A minibinder for a CENP-V/GFA domain-containing protein

The target is a CENP-V/GFA domain-containing protein from Moraxellaceae, and the sequence used may represent a single domain. Its site consists of a largely hydrophobic helical stretch near the C-terminus, ending in basic residues, together with neighbouring loops and a short strand.

Target sequence: MSREFTPQEGSCSCYSNTYTINNQPIGRFICHCTICQEFTGQAYNDVTILLKPDVSSLNLIRTKFRRWKLPPNISRGLCTRCNKPSIEMALGGNLILIPTTNYPDVAALPKPTMHLFYNRRTSDIEDDLPKYNGFVQSQAMILKALAQGMYKKRVSKR

Starting binder: FNPENLNADQFFAFNMRIIDSTYRLMREVSGDPEEPDDDVRILRQLARQMYLEFAREEAGGGDDQ

In silico complex, binder last:
């Protein structure tokens, strides 16, 4: 059974900041919030979530971290050379967030499972994924999805 | 149920139930009796951070754009 994840070398767009992604993300979501729009310079952030041990060999020499909101929930790193996303960190780095644009092989990633903060979208998205509005709904669905992803990962290691 | 009417304490309690019920269901479906204490700890930490963010907005102290 060949279901092993092939490690990928992720980076910002100009390759100044690099890291190794060693395992399948525990989640992938499409976030339409205005902070994600500003951070990515795009209509939304299609982003993967990983546990800290699944990302290694971090070389973030040209990354400047910023927290867009208080109390901060995510520390978002921008490349100081290309001004595009480098990496994001939550829970003191225990959760790592990597935009799908930073993967060389997006097709090898799990499919996204939902849209978050869809009330802030710049345009309608025509797909069959669930679309959640607002802080309460979006945050609750993140917790459910990450619980499922973490459990599946733990079971697959047995 | 209207999630827009939750106060911060209700939001936190709701999220804790989401975490607990999701793991209970996943264990039942897989037949696995082992509790995933490290996973639950991480998710409860995340829920607490979400609670603090919501509580600040409820108090009207944050900038809202």
């Amino acid at each position: 059974m060949s279901r092993e994840f092939t490690p990928q070398e992720g980076s910002c767009s100009c390759y100044s900041n690099t890291y190794t992604i060693n395992n399948q993300p525990i989640g992938r979501f499409i976030c339409h919030c205005t902070i994600c729009q500003e951070f990515t310079g795009q209509a939304y952030n299609d982003v993967t979530i990983l546990l800290k041990p699944d990302v290694s060999s971090l070389n973030l020499i040209r990354t400047k971290f910023r927290r867009w909101k208080l109390p901060p929930n995510i520390s978002r790193g921008l490349c100081t050379r290309c001004n595009k996303p480098s990496i994001e960190m939550a829970l003191g780095g225990n959760l790592i967030l990597i935009p799908t644009t930073n993967y060389p092989d997006v097709a090898a990633l799990p499919k996204p499972t939902m849209h978050l903060f869809y009330n802030r979208r710049t345009s309608d998205i025509e797909d069959d994924l669930p679309k959640y509005n607002g802080f309460v709904q979006s945050q609750a669905m993140i917790l459910k999805a990450l619980a499922q992803g973490m459990y599946k990962k733990r079971v697959s290691k047995r | 149920f209207n999630p827009e009417n939750l106060n911060a304490d209700q939001f936190f309690a709701f999220n804790m139930r989401i975490i607990d019920s999701t793991y209970r269901l996943m264990r039942e479906v897989s037949g696995d009796p082992e509790e995933p204490d490290d996973d639950v700890r991480i998710l409860r930490q995340l829920a607490r951070q979400m609670y603090l963010e919501f509580a600040r907005e409820e108090a009207g102290g944050g900038d809202d754009q």

The binder has 65 residues, so higher numbers always denote the target, and lower-numbered target residues are identified as such. Its first helix follows the target from V136 to Y151, while its second runs from R154, past M150 and L143, to the loop spanning K69 to N73. All structures and effects on binding described here are computed rather than measured. Each mutant is made from, and compared with, the best design so far, called the working design.

The first mutant is P3I+E53Q+E57N. P3, in the binder's N-terminal loop, touches V136, while E53 and E57 in the second helix form salt bridges with K69. This mutant is predicted to bind the target more tightly and becomes the working design. I3 stays against V136, N57 only grazes K69, and Q53 hydrogen-bonds to K69 and the P71 backbone. A neutral amide may suit this target loop, although no single mutation can be credited.

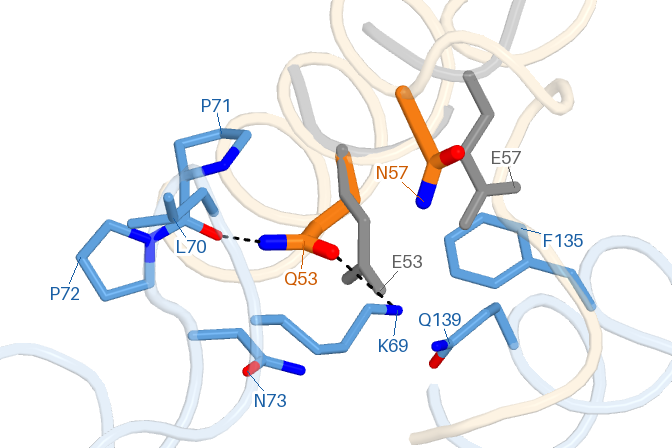
E53Q and E57N near target K69, P71 and N73, with old side chains in gray, new ones in orange and target residues in blue. Only one of the repeated predictions is pictured each time, with dashes for its possible hydrogen bonds; the text goes by what most predictions agree on, which may be fewer bonds.

N15M+P36V replaces a first-helix asparagine lying against L143 and a second-helix proline lying against R154. In the prediction this looks like an improvement, and both mutations are carried forward. M15 still meets L143, V36 has no stable target contact, and F11 gains A140. Methionine may suit the nonpolar surface, or removing proline may settle the second helix.

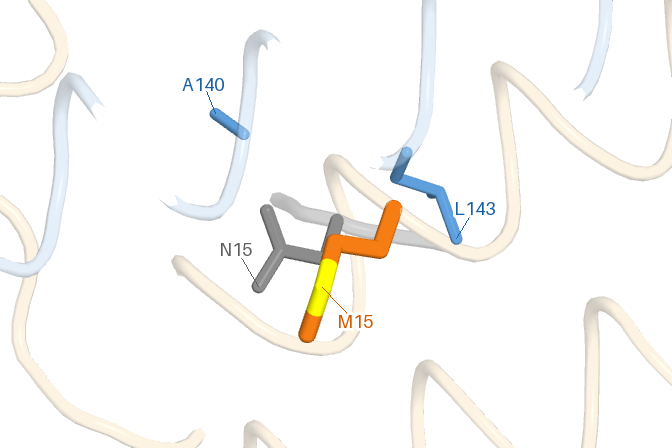
N15M beside target A140 and L143.

I19L+F54Y alters the first helix where it touches L143 and the second where it touches F135 and V136. If these mutations were made, binding would probably be compromised. Y54 keeps the same partners, but L19 loses its hold on L143, suggesting that the shape of isoleucine matters as well as its hydrophobicity.

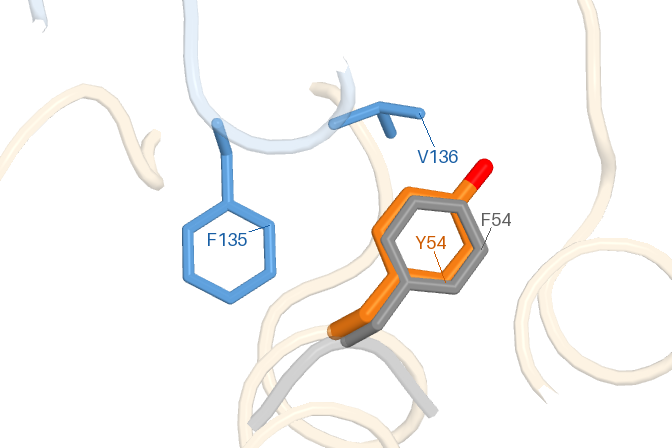
F54Y beside target F135 and V136.

In E4F+M26R+E35D, the original E4 hydrogen-bonds to Q137, M26 rests against M150 and Y151, and E35 pairs with R154 and K157. The mutant is predicted to bind more loosely. F4 loses the hydrogen bond, R26 loses M150, and D35 loses K157. Aspartate may be too short to span the basic pair, and arginine brings positive charge to an already basic region.

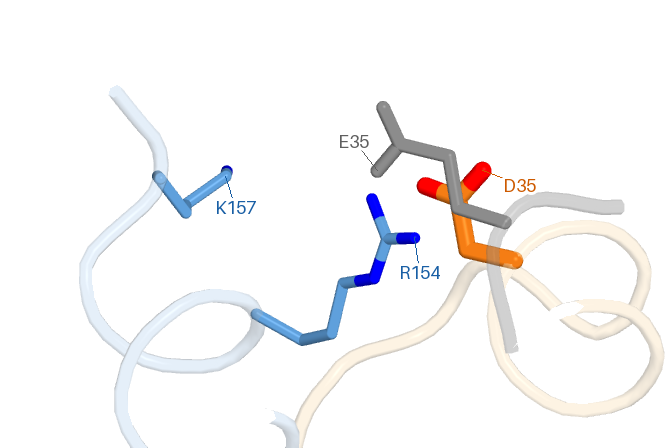
E35D beside target R154 and K157.

I18K+M26I+D63F changes I18, which touches L143 and K144, M26, which touches M150 and Y151, and the tail residue D63, which bonds to N119 and R120. The computed result looks like a large step backward. K18 has no lasting contact, I26 retains only Y151, and F63 lies against F135. Repulsion between K18 and K144 is one plausible cause, alongside the lost M150 contact and R120 salt bridge.

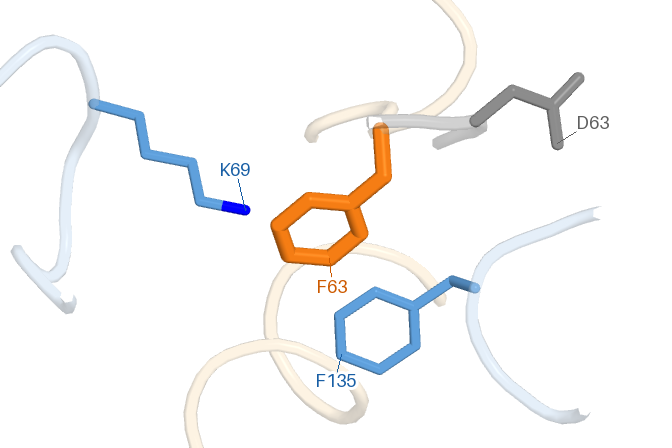
D63F near target K69 and F135, with the old binder laid onto the new pose.

E4S+M50Q replaces the glutamate bonded to Q137 and a second-helix methionine lying among Q139, I142 and L143. With these mutations, binding would probably be unchanged. S4 disengages, while Q50 hydrogen-bonds to the side chain and backbone of Q139. The new polar bonds may offset the lost contacts.

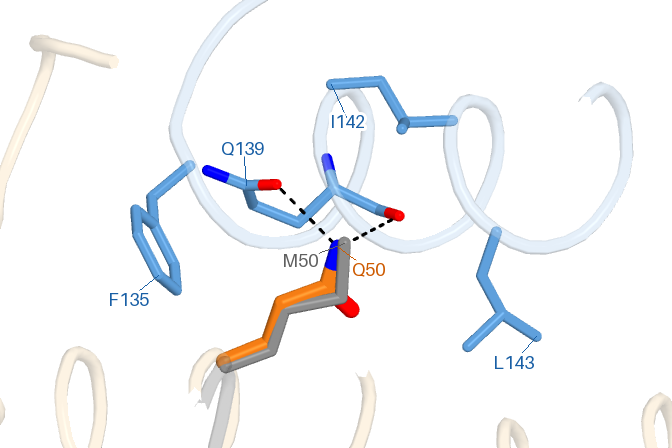
M50Q among target F135, Q139, I142 and L143.

D39N+M50Q+G60T combines the same replacement of M50 with changes at D39, which touches M150 and pairs with R154, and G60, which grazes F135. The mutant is predicted to bind much like the working design. Q50 again bonds to Q139, T60 has no stable partner, and N39 keeps M150 without the salt bridge, which may therefore be dispensable.

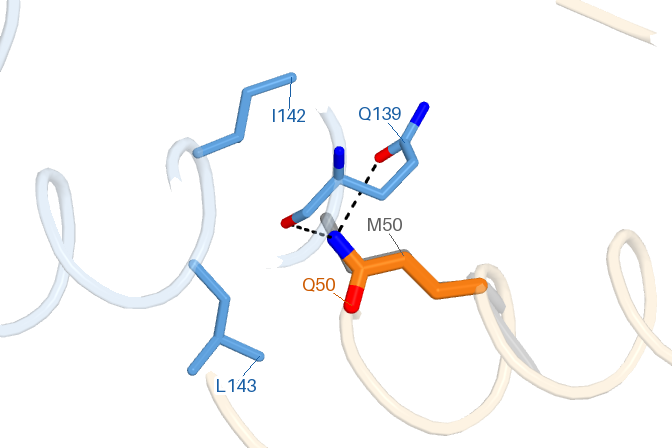
M50Q beside target Q139, I142 and L143.

E35F+L52I replaces the glutamate paired with R154 and K157 and a second-helix leucine that only brushes P71. As modelled, it looks like a step backward. I52 makes fuller contact with P71, and F35 lies against R154 and R158 but cannot form salt bridges. As with E35D, the likely cost is poorer charge pairing.

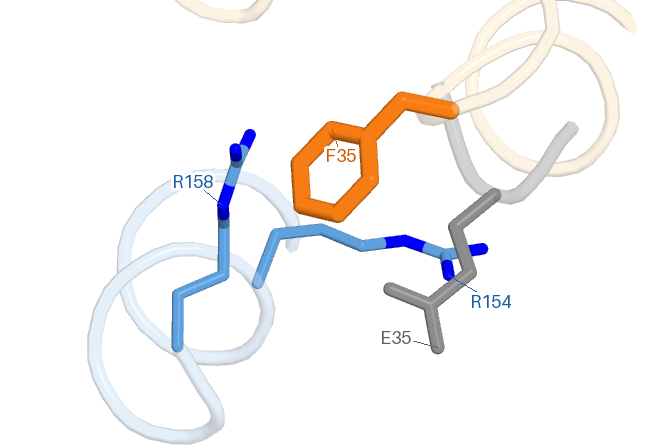
E35F near target R154 and R158, with the old binder laid onto the new pose.

In I3F+I42V, I3 starts against V136 and Q137, and the second-helix I42 against N94, L95 and M150. If this pair were introduced, binding would probably be unaffected. F3 additionally reaches A140 and M141, whereas the smaller V42 gives up N94. Either both positions tolerate other hydrophobic residues or the effects cancel.

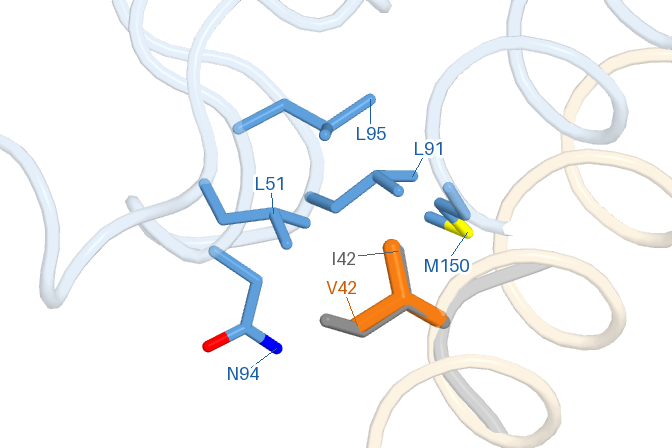
I42V near target L91, N94, L95 and M150.

F11Y+I19Y changes two first-helix residues, F11 against V136 and A140, and I19 against L143. The mutant is predicted to bind far more loosely. Y11 keeps only V136, and Y19 has no consistent target contact. This nonpolar face probably has little room for a hydroxyl at position 11 or a ring at position 19, though their effects cannot be separated.

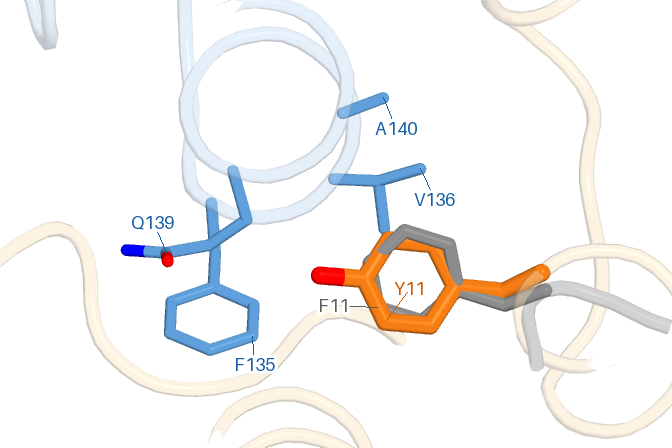
F11Y among target F135, V136, Q139 and A140.

In L25A+Q45M+G62D, the original L25 touches Y151, Q45 touches L91 and hydrogen-bonds to N94, and G62 skims F117 and F135. The prediction looks like a draw. A25 still reaches Y151, M45 keeps L91, and D62 grazes K69. Neither bulk at position 25 nor the N94 hydrogen bond appears essential.

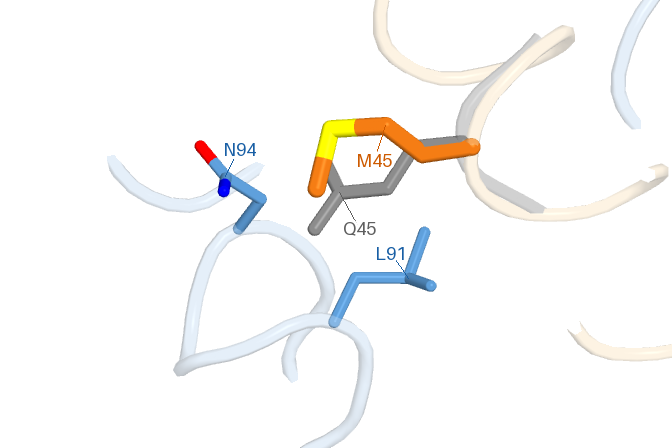
Q45M beside target L91 and N94.

Q45E+Q49S alters successive turns of the second helix, where Q45 meets L91 and N94, and Q49 meets N73 and L91. Were these mutations made, binding would probably stay as it is. E45 retains L91, while S49 scarcely reaches its former partners, suggesting that this edge of the interface contributes little.

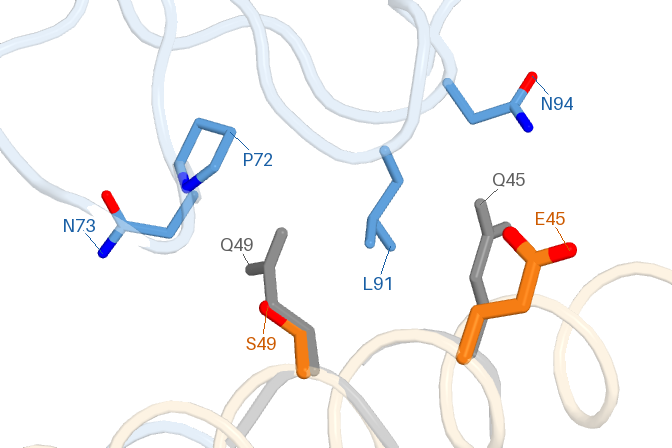
Q45E and Q49S near target P72, N73, L91 and N94.

E35D+L46W+D63Q changes E35, paired with R154 and K157, L46, lying between L91 and L143, and D63, bonded to N119 and R120. The mutant is expected to bind more loosely. W46 spreads across L91, L95, I142 and L146, but D35 loses K157 and Q63 disengages. The lost salt bridges may outweigh the broader packing, or tryptophan may itself fit poorly.

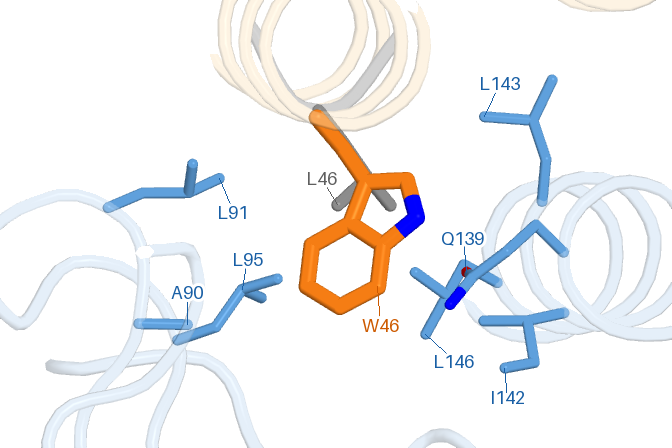
L46W among target L91, L95, I142, L143 and L146.

M15N+M16L+G62D restores asparagine where M15 meets L143, and changes M16, which has no stable target contact, and G62, which skims F117 and F135. Computationally it looks like neither gain nor loss. N15 still touches L143, L16 remains uninvolved, and D62 makes only glancing contacts. Methionine at position 15 thus seems unnecessary, which hints that P36V contributed to the earlier gain.

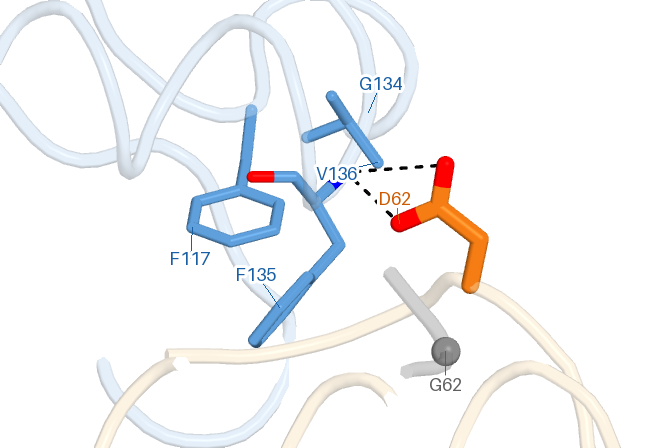
G62D near target F117, G134, F135 and V136.

M50Q+F54H+R56Y lies within the second helix, where M50 touches Q139, I142 and L143, F54 touches F135 and V136, and R56 brushes P71. With these mutations binding would probably be improved, and all three enter the working design. Q50 hydrogen-bonds to Q139, H54 keeps the partners of phenylalanine, and Y56 settles against L70 and P71. Since earlier mutants containing M50Q are neutral, tyrosine covering this nonpolar loop segment is an attractive explanation, but it is not tested alone.

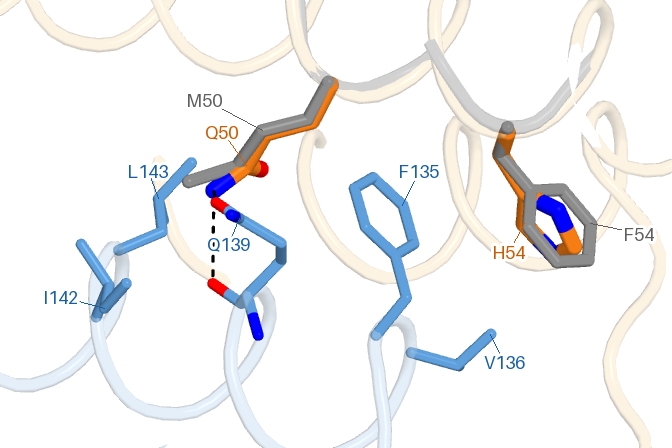
M50Q and F54H near target F135, V136, Q139 and L143.

In I3Q+M26E+L43M, I3 initially touches Q137 and A140, M26 touches M150, Y151 and R154, and L43 touches L146, A147 and M150. The mutant is predicted to bind much more loosely than the new working design. M43 preserves the contacts of leucine, but Q3 only grazes V136 and E26 keeps only Y151. Lost hydrophobic packing at positions 3 and 26 is the likelier cause.

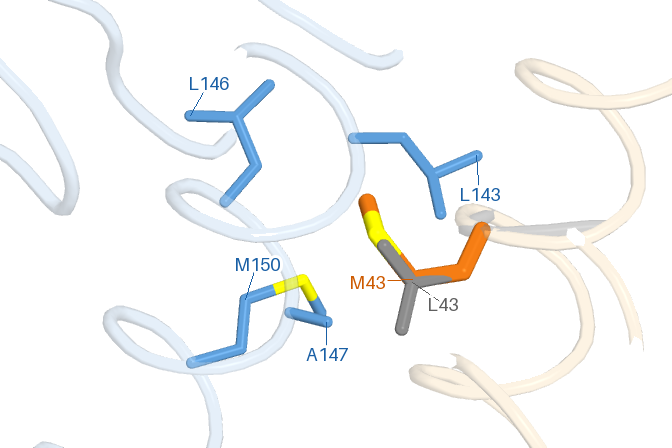
L43M among target L143, L146, A147 and M150.

I18M+Q53F+Q65Y changes I18, against L143, Q53, bonded to the L70 backbone, and the terminal Q65, bonded to target T34 and R120. In the model it looks like a setback. M18 keeps L143 and adds K144, F53 lies along P71 to N73, and Y65 meets target C33, I35, F117 and F135. The rings apparently do not make up for the hydrogen bonds of the glutamines, although M18 may also contribute.

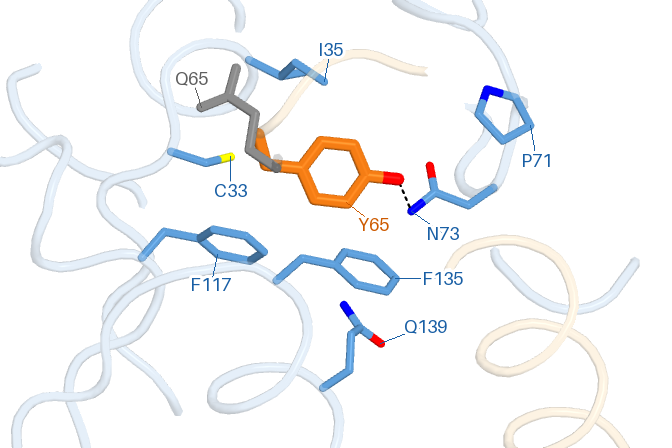
Q65Y near target C33, I35, F117 and F135.

In F14Y+M15N+D39N, F14 begins without a stable contact, M15 touches A140 and L143, and D39 touches M150 and pairs with R154. If these changes were made, binding would probably be much the same. Y14 brushes A140, N15 keeps L143, and N39 keeps M150, again suggesting that neither the methionine nor this salt bridge is required.

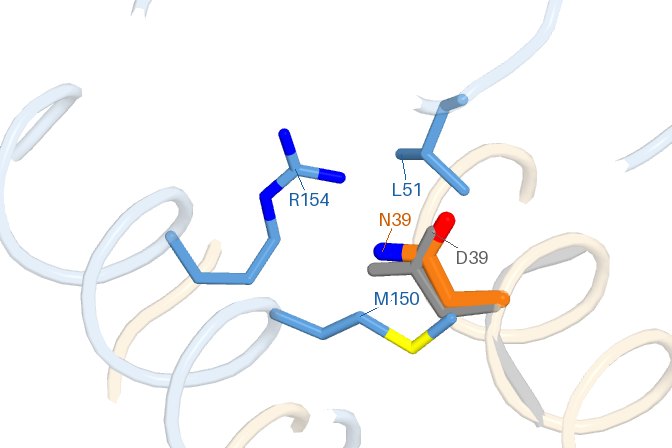
D39N near target L51, M150 and R154.

L25A+D39N shortens the leucine against Y151 and neutralises the aspartate paired with R154. The mutant is predicted to bind about as tightly as the working design. A25 still touches Y151, and N39 still touches M150. The lost salt bridge may matter little because E35 also pairs with R154.

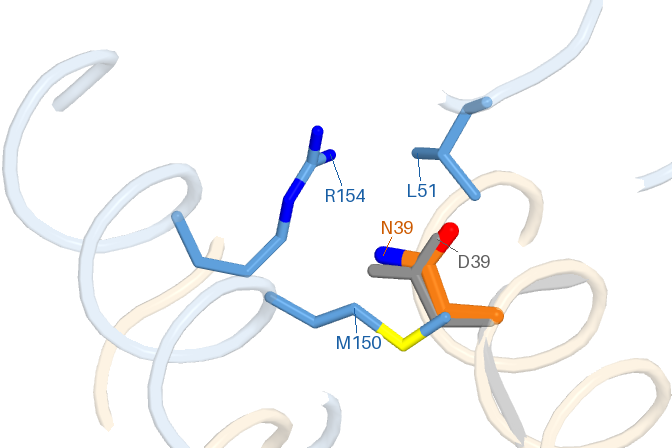
D39N with target L51, M150 and R154.

The best design overall is P3I+N15M+P36V+M50Q+E53Q+F54H+R56Y+E57N. It is predicted to bind far better than the starting binder, and its interface is modelled with confidence.

Final binder: FNIENLNADQFFAFMMRIIDSTYRLMREVSGDPEEVDDDVRILRQLARQQYLQHAYNEAGGGDDQ

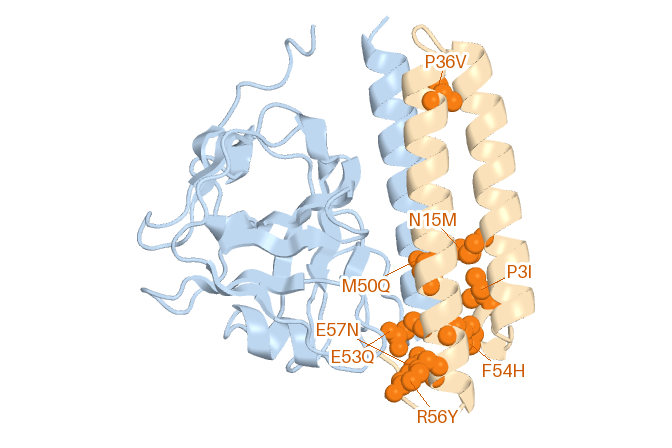
The final complex, with the target in pale blue, the binder in pale orange and side chains that differ from the start as orange spheres.

The predictions favour a hydrophobic face along the target helix from V136 to Y151, supplied by binder F11, I18, I19 and M26, with I42, L43 and L46 alongside. Every mutant altering one of the first four fares worse, always in company with other mutations, so charges, added bulk and even conservative replacements there are best avoided. At the basic end of the site, the predictions favour glutamate at binder position 35, which reaches both R154 and K157, over aspartate or phenylalanine.

At the other end, they favour glutamines over aromatic rings at positions 53 and 65, where amides can hydrogen-bond to the target backbone, and they favour Q50, H54 and Y56 as a group, facing Q139, F135 and P71 respectively. Position 3 accommodates isoleucine or phenylalanine, and positions 15, 25, 39, 45 and 49 tolerate the replacements tried. Broader contact from a larger side chain is not enough in itself: the favoured binder has a closely fitted nonpolar centre, with well-placed polar partners at either end.